Scientist: The target is a SAM-dependent methyltransferase from Neptuniibacter, with this sequence: MKLSARLEALVAMVGAPYPHIWDCCCDHGYLGYQLLETYPDSVIHFVDVVPSLVAQVDQLLTGTALPPDRWQTHCVDLKTLILPDKRQRHLMIIAGVGGDLMVEMVTQLLRNNKHQSLDFLLCPIRQLYKLRTELNQLGLGLVDEAIVKGGRHFYELIYVSTGSERKISSVGDMWDLTNPVHREYLALNIEHYERMGAQVANPAHPALQAYRKMLRC

The starting minibinder is: DVRAAFRRKVRSPRVQEALERFLAESGFTPDRQEVVVVQLMRVASEDSTERELIGNLDRIGEDFR

The two are predicted to dock like this:
Amino acid sequence: MKLSARLEALVAMVGAPYPHIWDCCCDHGYLGYQLLETYPDSVIHFVDVVPSLVAQVDQLLTGTALPPDRWQTHCVDLKTLILPDKRQRHLMIIAGVGGDLMVEMVTQLLRNNKHQSLDFLLCPIRQLYKLRTELNQLGLGLVDEAIVKGGRHFYELIYVSTGSERKISSVGDMWDLTNPVHREYLALNIEHYERMGAQVANPAHPALQAYRKMLRC
Amino acid sequence: DVRAAFRRKVRSPRVQEALERFLAESGFTPDRQEVVVVQLMRVASEDSTERELIGNLDRIGEDFR
């Protein structure tokens, strides 16, 4: 299987051996499959609400030589999920989802699994400022973050935990302006919010000021 | 049917046509085409513009190339 730059970076960012790793909204399961190989002591969970996608993943995994206790497939709405083995650490990886839906998913996972330590590795598609702001309000703290360029598109990887006390920056603290990828991405974000302000006659959108401050990084 | 669900959620004819054209030209297997449709639905919100959705389609396609 060949992973995109975004998925390779997600695998690389997993910072600890978790007893349970969840490939949420798993698509063909490429991310979760790579994690199966990378973390032989983890149970990898493949989640999707679309029955045909889950069936394809199940068929793929059943066709391997892997023991069946290494993986599980789940055809459920992630927002209804109640996690097993509540005393063990779980990593929830959510990628390929817009920021509004991602906030809903994280909110419901926390609500449905109260009093449980949860870690999230997130790769939202859009609405990064709103997502980052909401994650703080949910009581999550930063573990790590990164900017990745895949082809012509940029992605933010945001690694957060119920057990971290580090504040999550509304625009990220990972900026390194010696990196041309970071310079390009920062310029795109500033331009985006400048255009948004001109269109809605609100040039003082708080994201714009926050991104502009990163020019001094 | 994933395509029928997409058409109900994203009612813009321009976006629907852009999706169908993208999939027809993609060379993707039917299974991968289904993933593209599902991913686009997961990005779409009520305040998404046609331009944003078509741009996200290109982004999603790049993940598979």
């Amino acid at each position: 299987m060949k992973l995109s730059a975004r998925l390779e970076a997600l695998v690389a960012m997993v910072g600890a051996p978790y007893p349970h790793i969840w490939d949420c909204c798993c698509d063909h399961g490429y991310l979760g499959y790579q994690l199966l190989e990378t973390y032989p002591d983890s149970v990898i969970h493949f989640v999707d609400v679309v029955p045909s996608l889950v069936a394809q993943v199940d068929q793929l995994l059943t066709g391997t030589a892997l023991p069946p206790d290494r993986w599980q497939t789940h055809c459920v709405d992630l927002k209804t999920l109640i996690l097993p083995d509540k005393r063990q650490r779980h990593l929830m990886i959510i990628a390929g989802v817009g920021g509004d839906l991602m906030v809903e998913m994280v909110t419901q996972l926390l609500r449905n699994n109260k009093h449980q330590s949860l870690d999230f590795l997130l790769c939202p598609i859009r609405q990064l400022y709103k997502l980052r702001t909401e994650l703080n309000q949910l009581g999550l703290g930063l573990v790590d973050e990164a900017i990745v360029k895949g082809g012509r598109h940029f992605y933010e990887l945001i690694y957060v935990s119920t057990g971290s006390e580090r504040k999550i920056s509304s625009v990220g603290d990972m900026w390194d302006l010696t990196n041309p990828v970071h310079r390009e991405y920062l310029a795109l974000n500033i331009e985006h919010y400048e255009r948004m302000g001109a269109q809605v006659a609100n040039p003082a959108h708080p994201a714009l000021q926050a991104y502009r401050k990163m020019l001094r990084c | 049917d994933v395509r029928a669900a997409f058409r109900r959620k994203v009612r813009s004819p321009r976006v629907q046509e852009a999706l169908e054209r993208f999939l027809a030209e993609s060379g993707f297997t039917p299974d991968r085409q289904e993933v593209v449709v599902v991913q686009l639905m997961r990005v779409a919100s009520e305040d998404s513009t046609e331009r944003e959705l078509i741009g996200n389609l290109d982004r999603i396609g790049e993940d598979f190339r």

Every structure and binding outcome here is computed rather than measured.

If we introduce E34F and D63S, should we expect the binder to improve?

Colleague: No, expect no meaningful change. Binder Glu34, in helix 3, hydrogen-bonds to target Ser52, and Asp63, in helix 4, forms a salt bridge with target Arg6. The mutant docks differently, with Phe34 against target Tyr18 and Arg89 and Ser63 against target Arg166, so it says little about the original site. The starting design remains the incumbent.

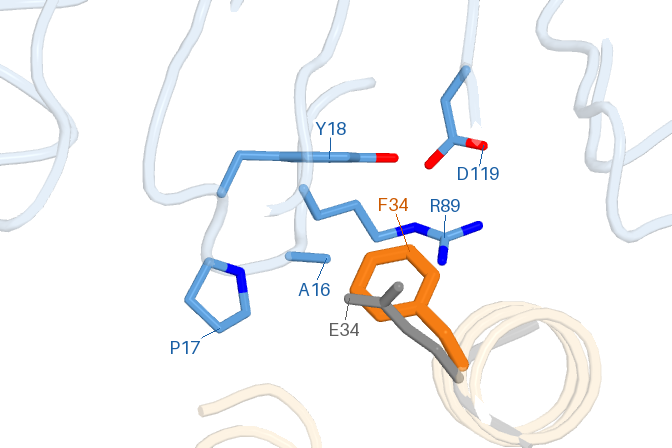
E34F near target Tyr18 and Arg89, with the old binder overlaid on the new pose, the old side chain gray, the new one orange and target residues blue. Dashes in these pictures mark polar contacts in a single prediction; the text goes by what most predictions agree on, which may be fewer bonds.

Scientist: What does D63Q do to binding?

Colleague: It weakens predicted binding. Glutamine can hydrogen-bond but lacks the negative charge that pairs with target Arg6. Losing that salt bridge is a plausible cause, though there is no reliable pose to check.

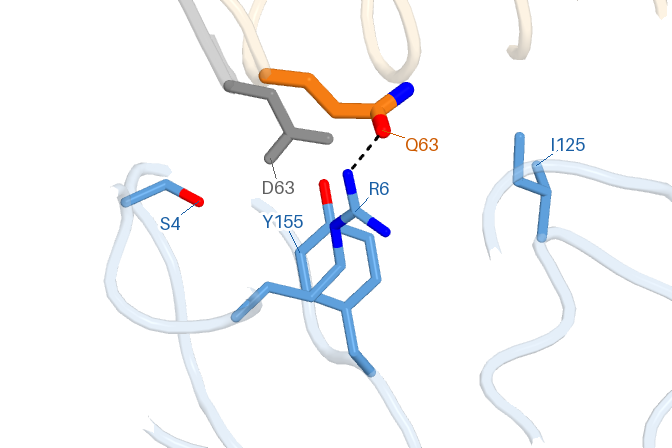
D63Q with target Ser4, Arg6, Ile125 and Tyr155.

Scientist: Estimate whether D31S with Q39H improves, impairs or maintains binding.

Colleague: It likely impairs it. In the incumbent's helix 3, Asp31 touches and hydrogen-bonds to target Gln56, and Gln39 does the same with target Asp27. A short serine and a rigid histidine ring may not reproduce those bonds, but the mutant's placement is uncertain and neither mutation can be singled out.

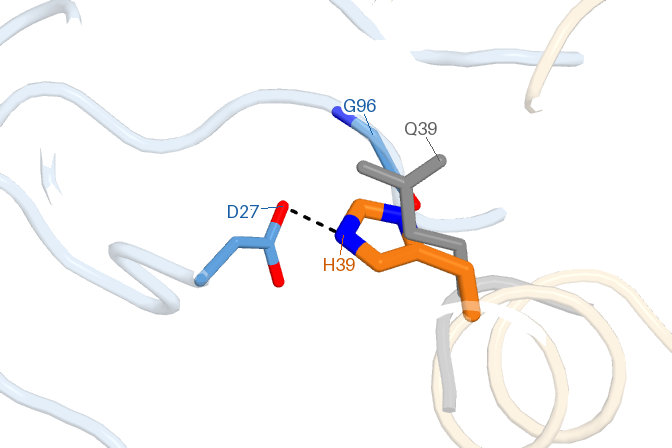
Q39H with target Asp27 and Gly96.

Scientist: Can you tell me how binding shifts, if at all, with V35H?

Colleague: It is predicted to shift downward. Binder Val35, in helix 3, nestles against target Asp27, His28 and Leu53. No dependable pose emerges with histidine, which may be too large and polar for that spot.

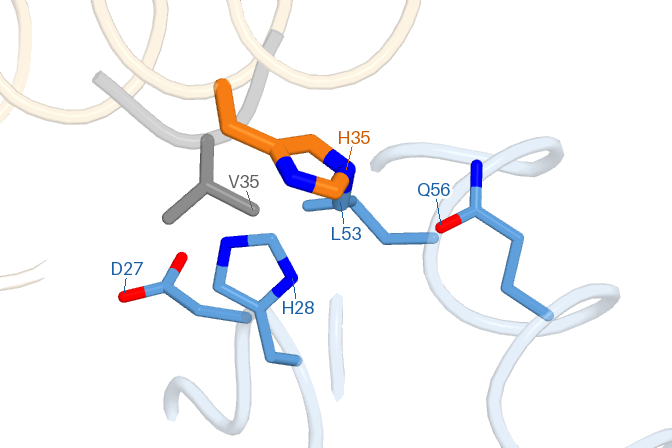
V35H with target Asp27, His28, Leu53 and Gln56.

Scientist: Determine whether binding rises after R42Q.

Colleague: No, predicted binding falls sharply. Binder Arg42, in helix 3, lies against target Cys25, Val97 and Leu101, forms salt bridges with target Asp27 and Asp48, and shares a backbone hydrogen bond with target Gly98. The mutant cannot be placed confidently, but a shorter, neutral glutamine presumably fails to satisfy the two acids.

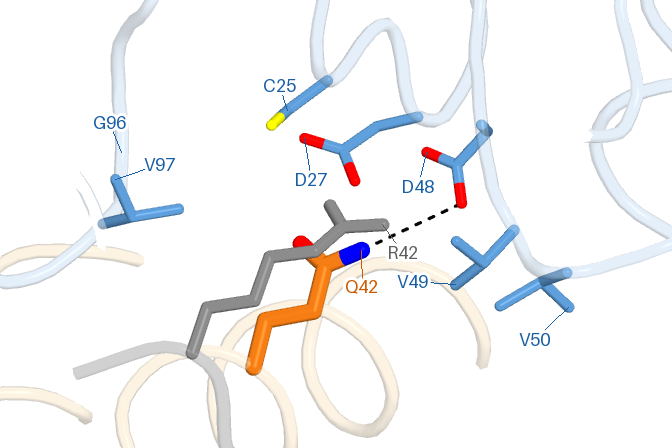
R42Q with target Cys25, Asp27, Asp48 and Val97.

Scientist: If we introduce D63E, should we expect an improvement?

Colleague: Yes, improvement is expected, and this design becomes the incumbent. Glu63 keeps the salt bridge to target Arg6, while also touching target Ser4 and hydrogen-bonding to target Tyr155. Elsewhere, binder Glu62 gains a hydrogen bond to target His153, though binder Arg59 now sits near the similarly charged Arg6. Since glutamine is just as long and fares worse, the extra reach seems useful only with the charge.

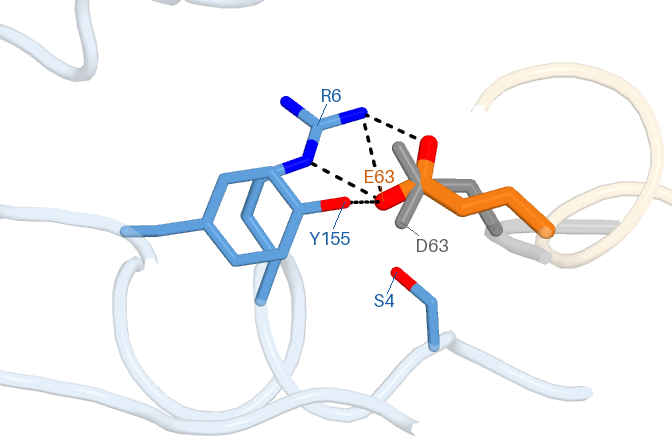
D63E with target Ser4, Arg6 and Tyr155.

Scientist: What does E62D, in helix 4, do to binding?

Colleague: Nothing notable; predicted binding holds steady, and Glu62 stays. Aspartate keeps the hydrogen bond to target His153 and trades one to the backbone of target Arg152 for a salt bridge with that residue. Binder Asp58 loses its own bridge to Arg152, binder Glu63 leaves target Ser4, and binder Ser45 meets target Asp100. These changes may simply cancel.

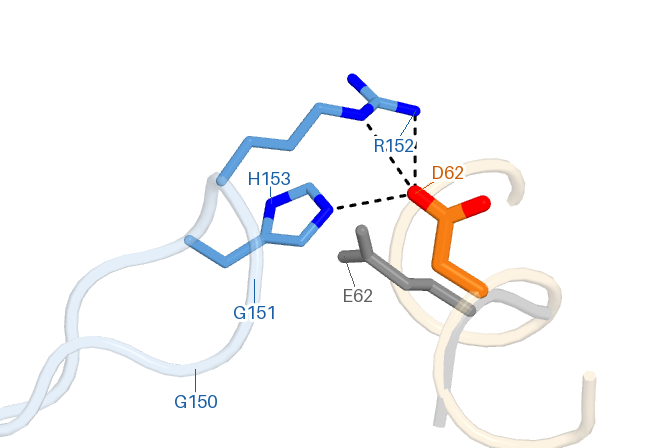
E62D with target Gly151, Arg152 and His153.

Scientist: Estimate whether E34L with E52D improves, impairs or maintains binding.

Colleague: It likely improves it, and both mutations enter the incumbent. Leu34 gives up the hydrogen bond to target Ser52 and rests against target Leu53. In helix 4, Asp52 preserves the salt bridge to target Arg126. Pairing two leucines could be worth more than a hydrogen bond that competes with water, but this design does not separate the mutations.

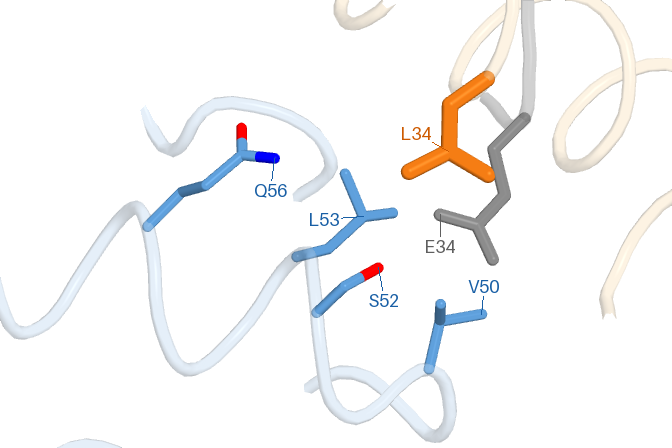
E34L with target Val50, Ser52, Leu53 and Gln56.

Scientist: Can you tell me how binding shifts, if at all, with S48A and G61A?

Colleague: It isn't predicted to shift, so neither is kept. Binder position 48, in a loop, only grazes target Arg126 as serine or alanine. Position 61, in helix 4, makes no lasting contact either way.

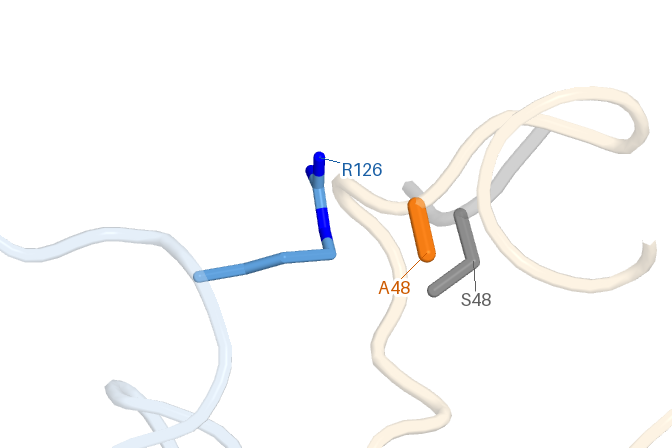
S48A with target Arg126.

Scientist: Determine whether binding rises after V35K and Q39W.

Colleague: No, it is predicted to fall steeply, with no trustworthy pose. Lysine puts a long, charged chain where valine fits against target Asp27, His28 and Leu53, and tryptophan replaces the glutamine that hydrogen-bonds to Asp27. Crowding from either or both is a reasonable guess.

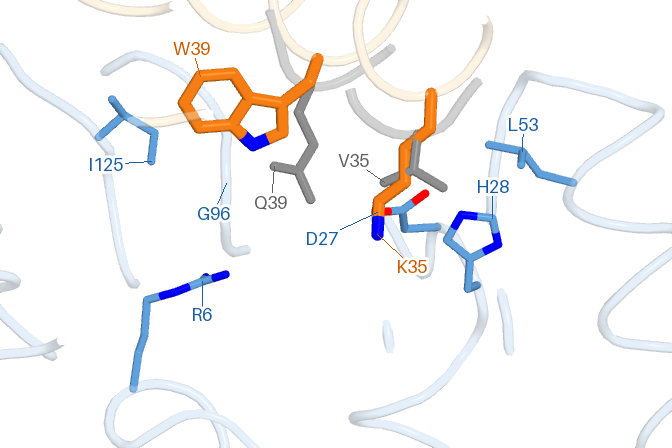
V35K and Q39W with target Arg6, Asp27, His28 and Leu53.

Scientist: If we introduce D52E and N56E, both in helix 4, should we expect the binder to improve?

Colleague: Yes, expect improvement; this is the new incumbent. Position 52 returns to glutamate, still paired with target Arg126. Binder Asn56 skims target Ile125 and Arg126, whereas Glu56 skims only Ile125. Elsewhere, binder Ser45 gains contact with target Asp100, and binder Arg59 gains a hydrogen bond to target Tyr155. The mutated residues' own contacts don't explain the gain, and neither earns sole credit.

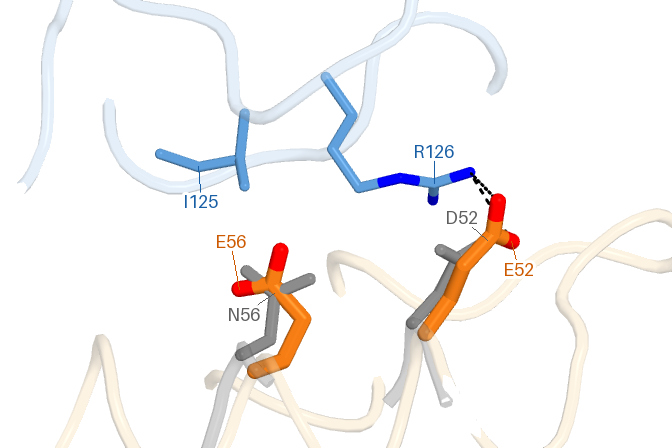
D52E and N56E with target Ile125 and Arg126.

Scientist: What do Q39R and R59M do to binding?

Colleague: They greatly weaken it in the prediction. Arg39 replaces the hydrogen bond to target Asp27 with a salt bridge, but brings positive charge near target Arg6. Met59, in helix 4, keeps arginine's packing against target Ile125, His153 and Tyr155, without the hydrogen bond to Tyr155. Binder Glu56 gains a bridge to target Arg126, while binder Val2, Ser45 and Glu62 lose packing contacts. Either mutation could be responsible.

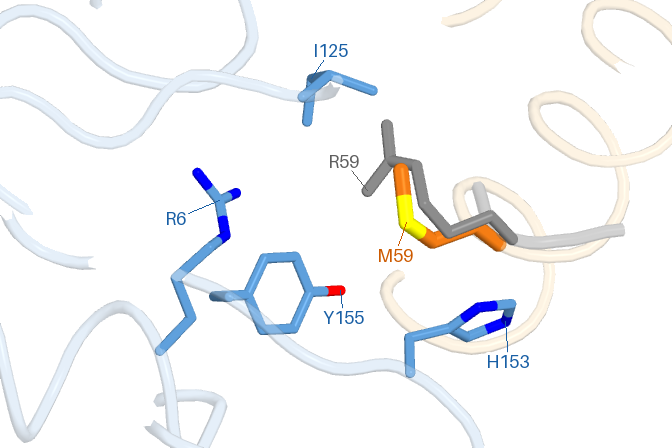
R59M with target Arg6, Ile125, His153 and Tyr155.

Scientist: Estimate whether E25N with R59M improves, impairs or maintains binding.

Colleague: It likely impairs it severely, and no convincing pose appears. Binder Glu25, in helix 2, has no persistent target contact, so suspicion falls on losing Arg59, although an effect of E25N on the fold cannot be excluded.

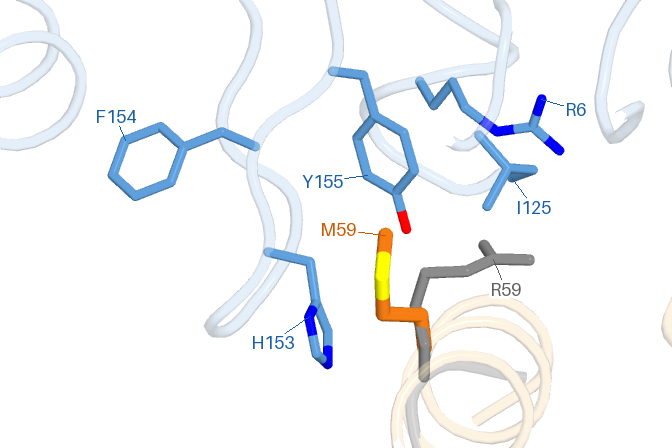
R59M with target Arg6, Ile125, His153, Phe154 and Tyr155.

Scientist: Can you tell me how binding shifts, if at all, with R32Q and R59M?

Colleague: Modelled binding shifts far downward. Binder position 32, in helix 3, only brushes target His28 before and after. Met59 again keeps the packing but loses the hydrogen bond to target Tyr155. Binder Val2 also loses contact with target Val50, and binder Glu62 with target Gly151.

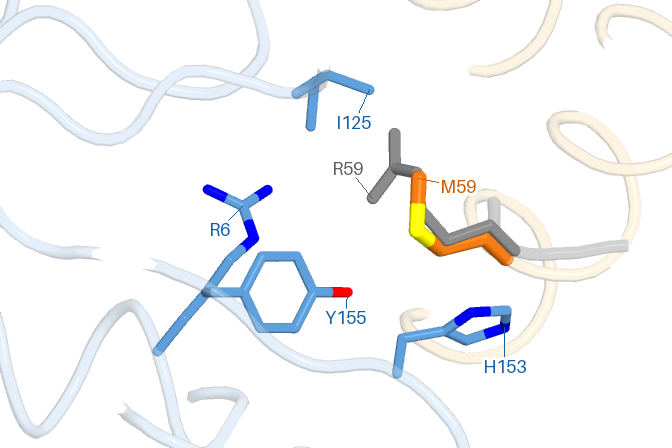
R59M beside target Arg6, Ile125, His153 and Tyr155.

Scientist: Determine whether binding rises after R59M alone.

Colleague: No, predicted binding falls sharply, so this mutation suffices for a large loss, even though it removes a like charge near target Arg6. Its pose is unresolved, but the earlier Met59 poses suggest that packing alone is not enough. Arginine's polar tip, which bonds to target Tyr155, may help seat the helix.

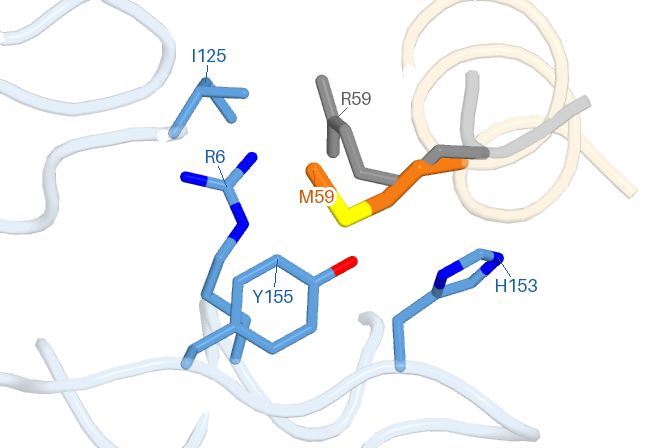
R59M shown with target Arg6, Ile125, His153 and Tyr155.

Scientist: If we introduce R59M with G61A, should we expect improvement?

Colleague: No, expect a large decline, and the incumbent stands. Alanine generally favors a helix more than glycine does, but binder position 61 has no stable target contact in the incumbent, and the change doesn't make up for losing Arg59. There is no reliable pose to inspect.

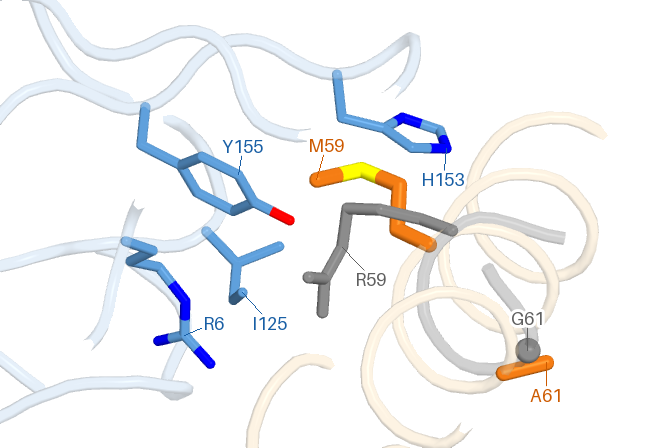
R59M and G61A with target Arg6, Ile125, His153 and Tyr155.

Scientist: Which design is best overall?

Colleague: The one carrying E34L, N56E and D63E, with its original Glu52 restored. It has a confidently modelled interface and is predicted to bind far better than the start. Its sequence is: DVRAAFRRKVRSPRVQEALERFLAESGFTPDRQLVVVVQLMRVASEDSTERELIGELDRIGEEFR

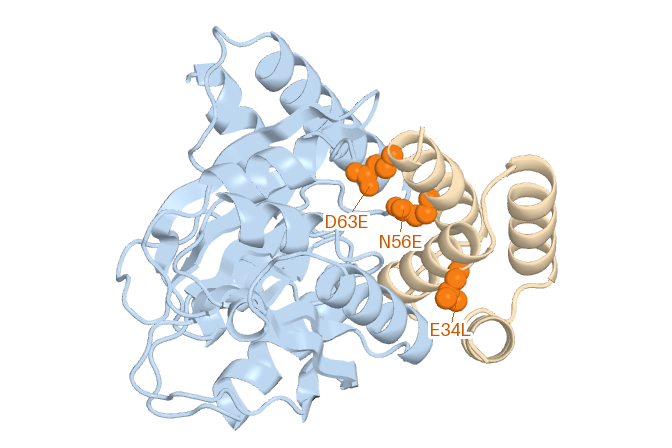
The whole final complex, with the target pale blue, the binder pale orange and side chains that differ from the start as orange spheres.

Scientist: What does this target want from a binder?

Colleague: The predictions favor an interface carried by binder helices 3 and 4. On helix 3, they favor Arg42 reaching target Asp27 and Asp48, and a compact, nonpolar Val35. Leu34 against target Leu53 and hydrogen bonds from binder Asp31 and Gln39 also look suitable, though that evidence comes from paired mutations.

On helix 4, they favor Arg59 against target Ile125, His153 and Tyr155, and Glu63 linking target Arg6 and Tyr155. Either acid appears acceptable at binder positions 52 and 62, facing target Arg126 and Arg152 respectively, while the role of binder Glu56 remains unclear. They argue against glutamine at 42 or 63, methionine at 59, and bulkier residues at 35 and possibly 39.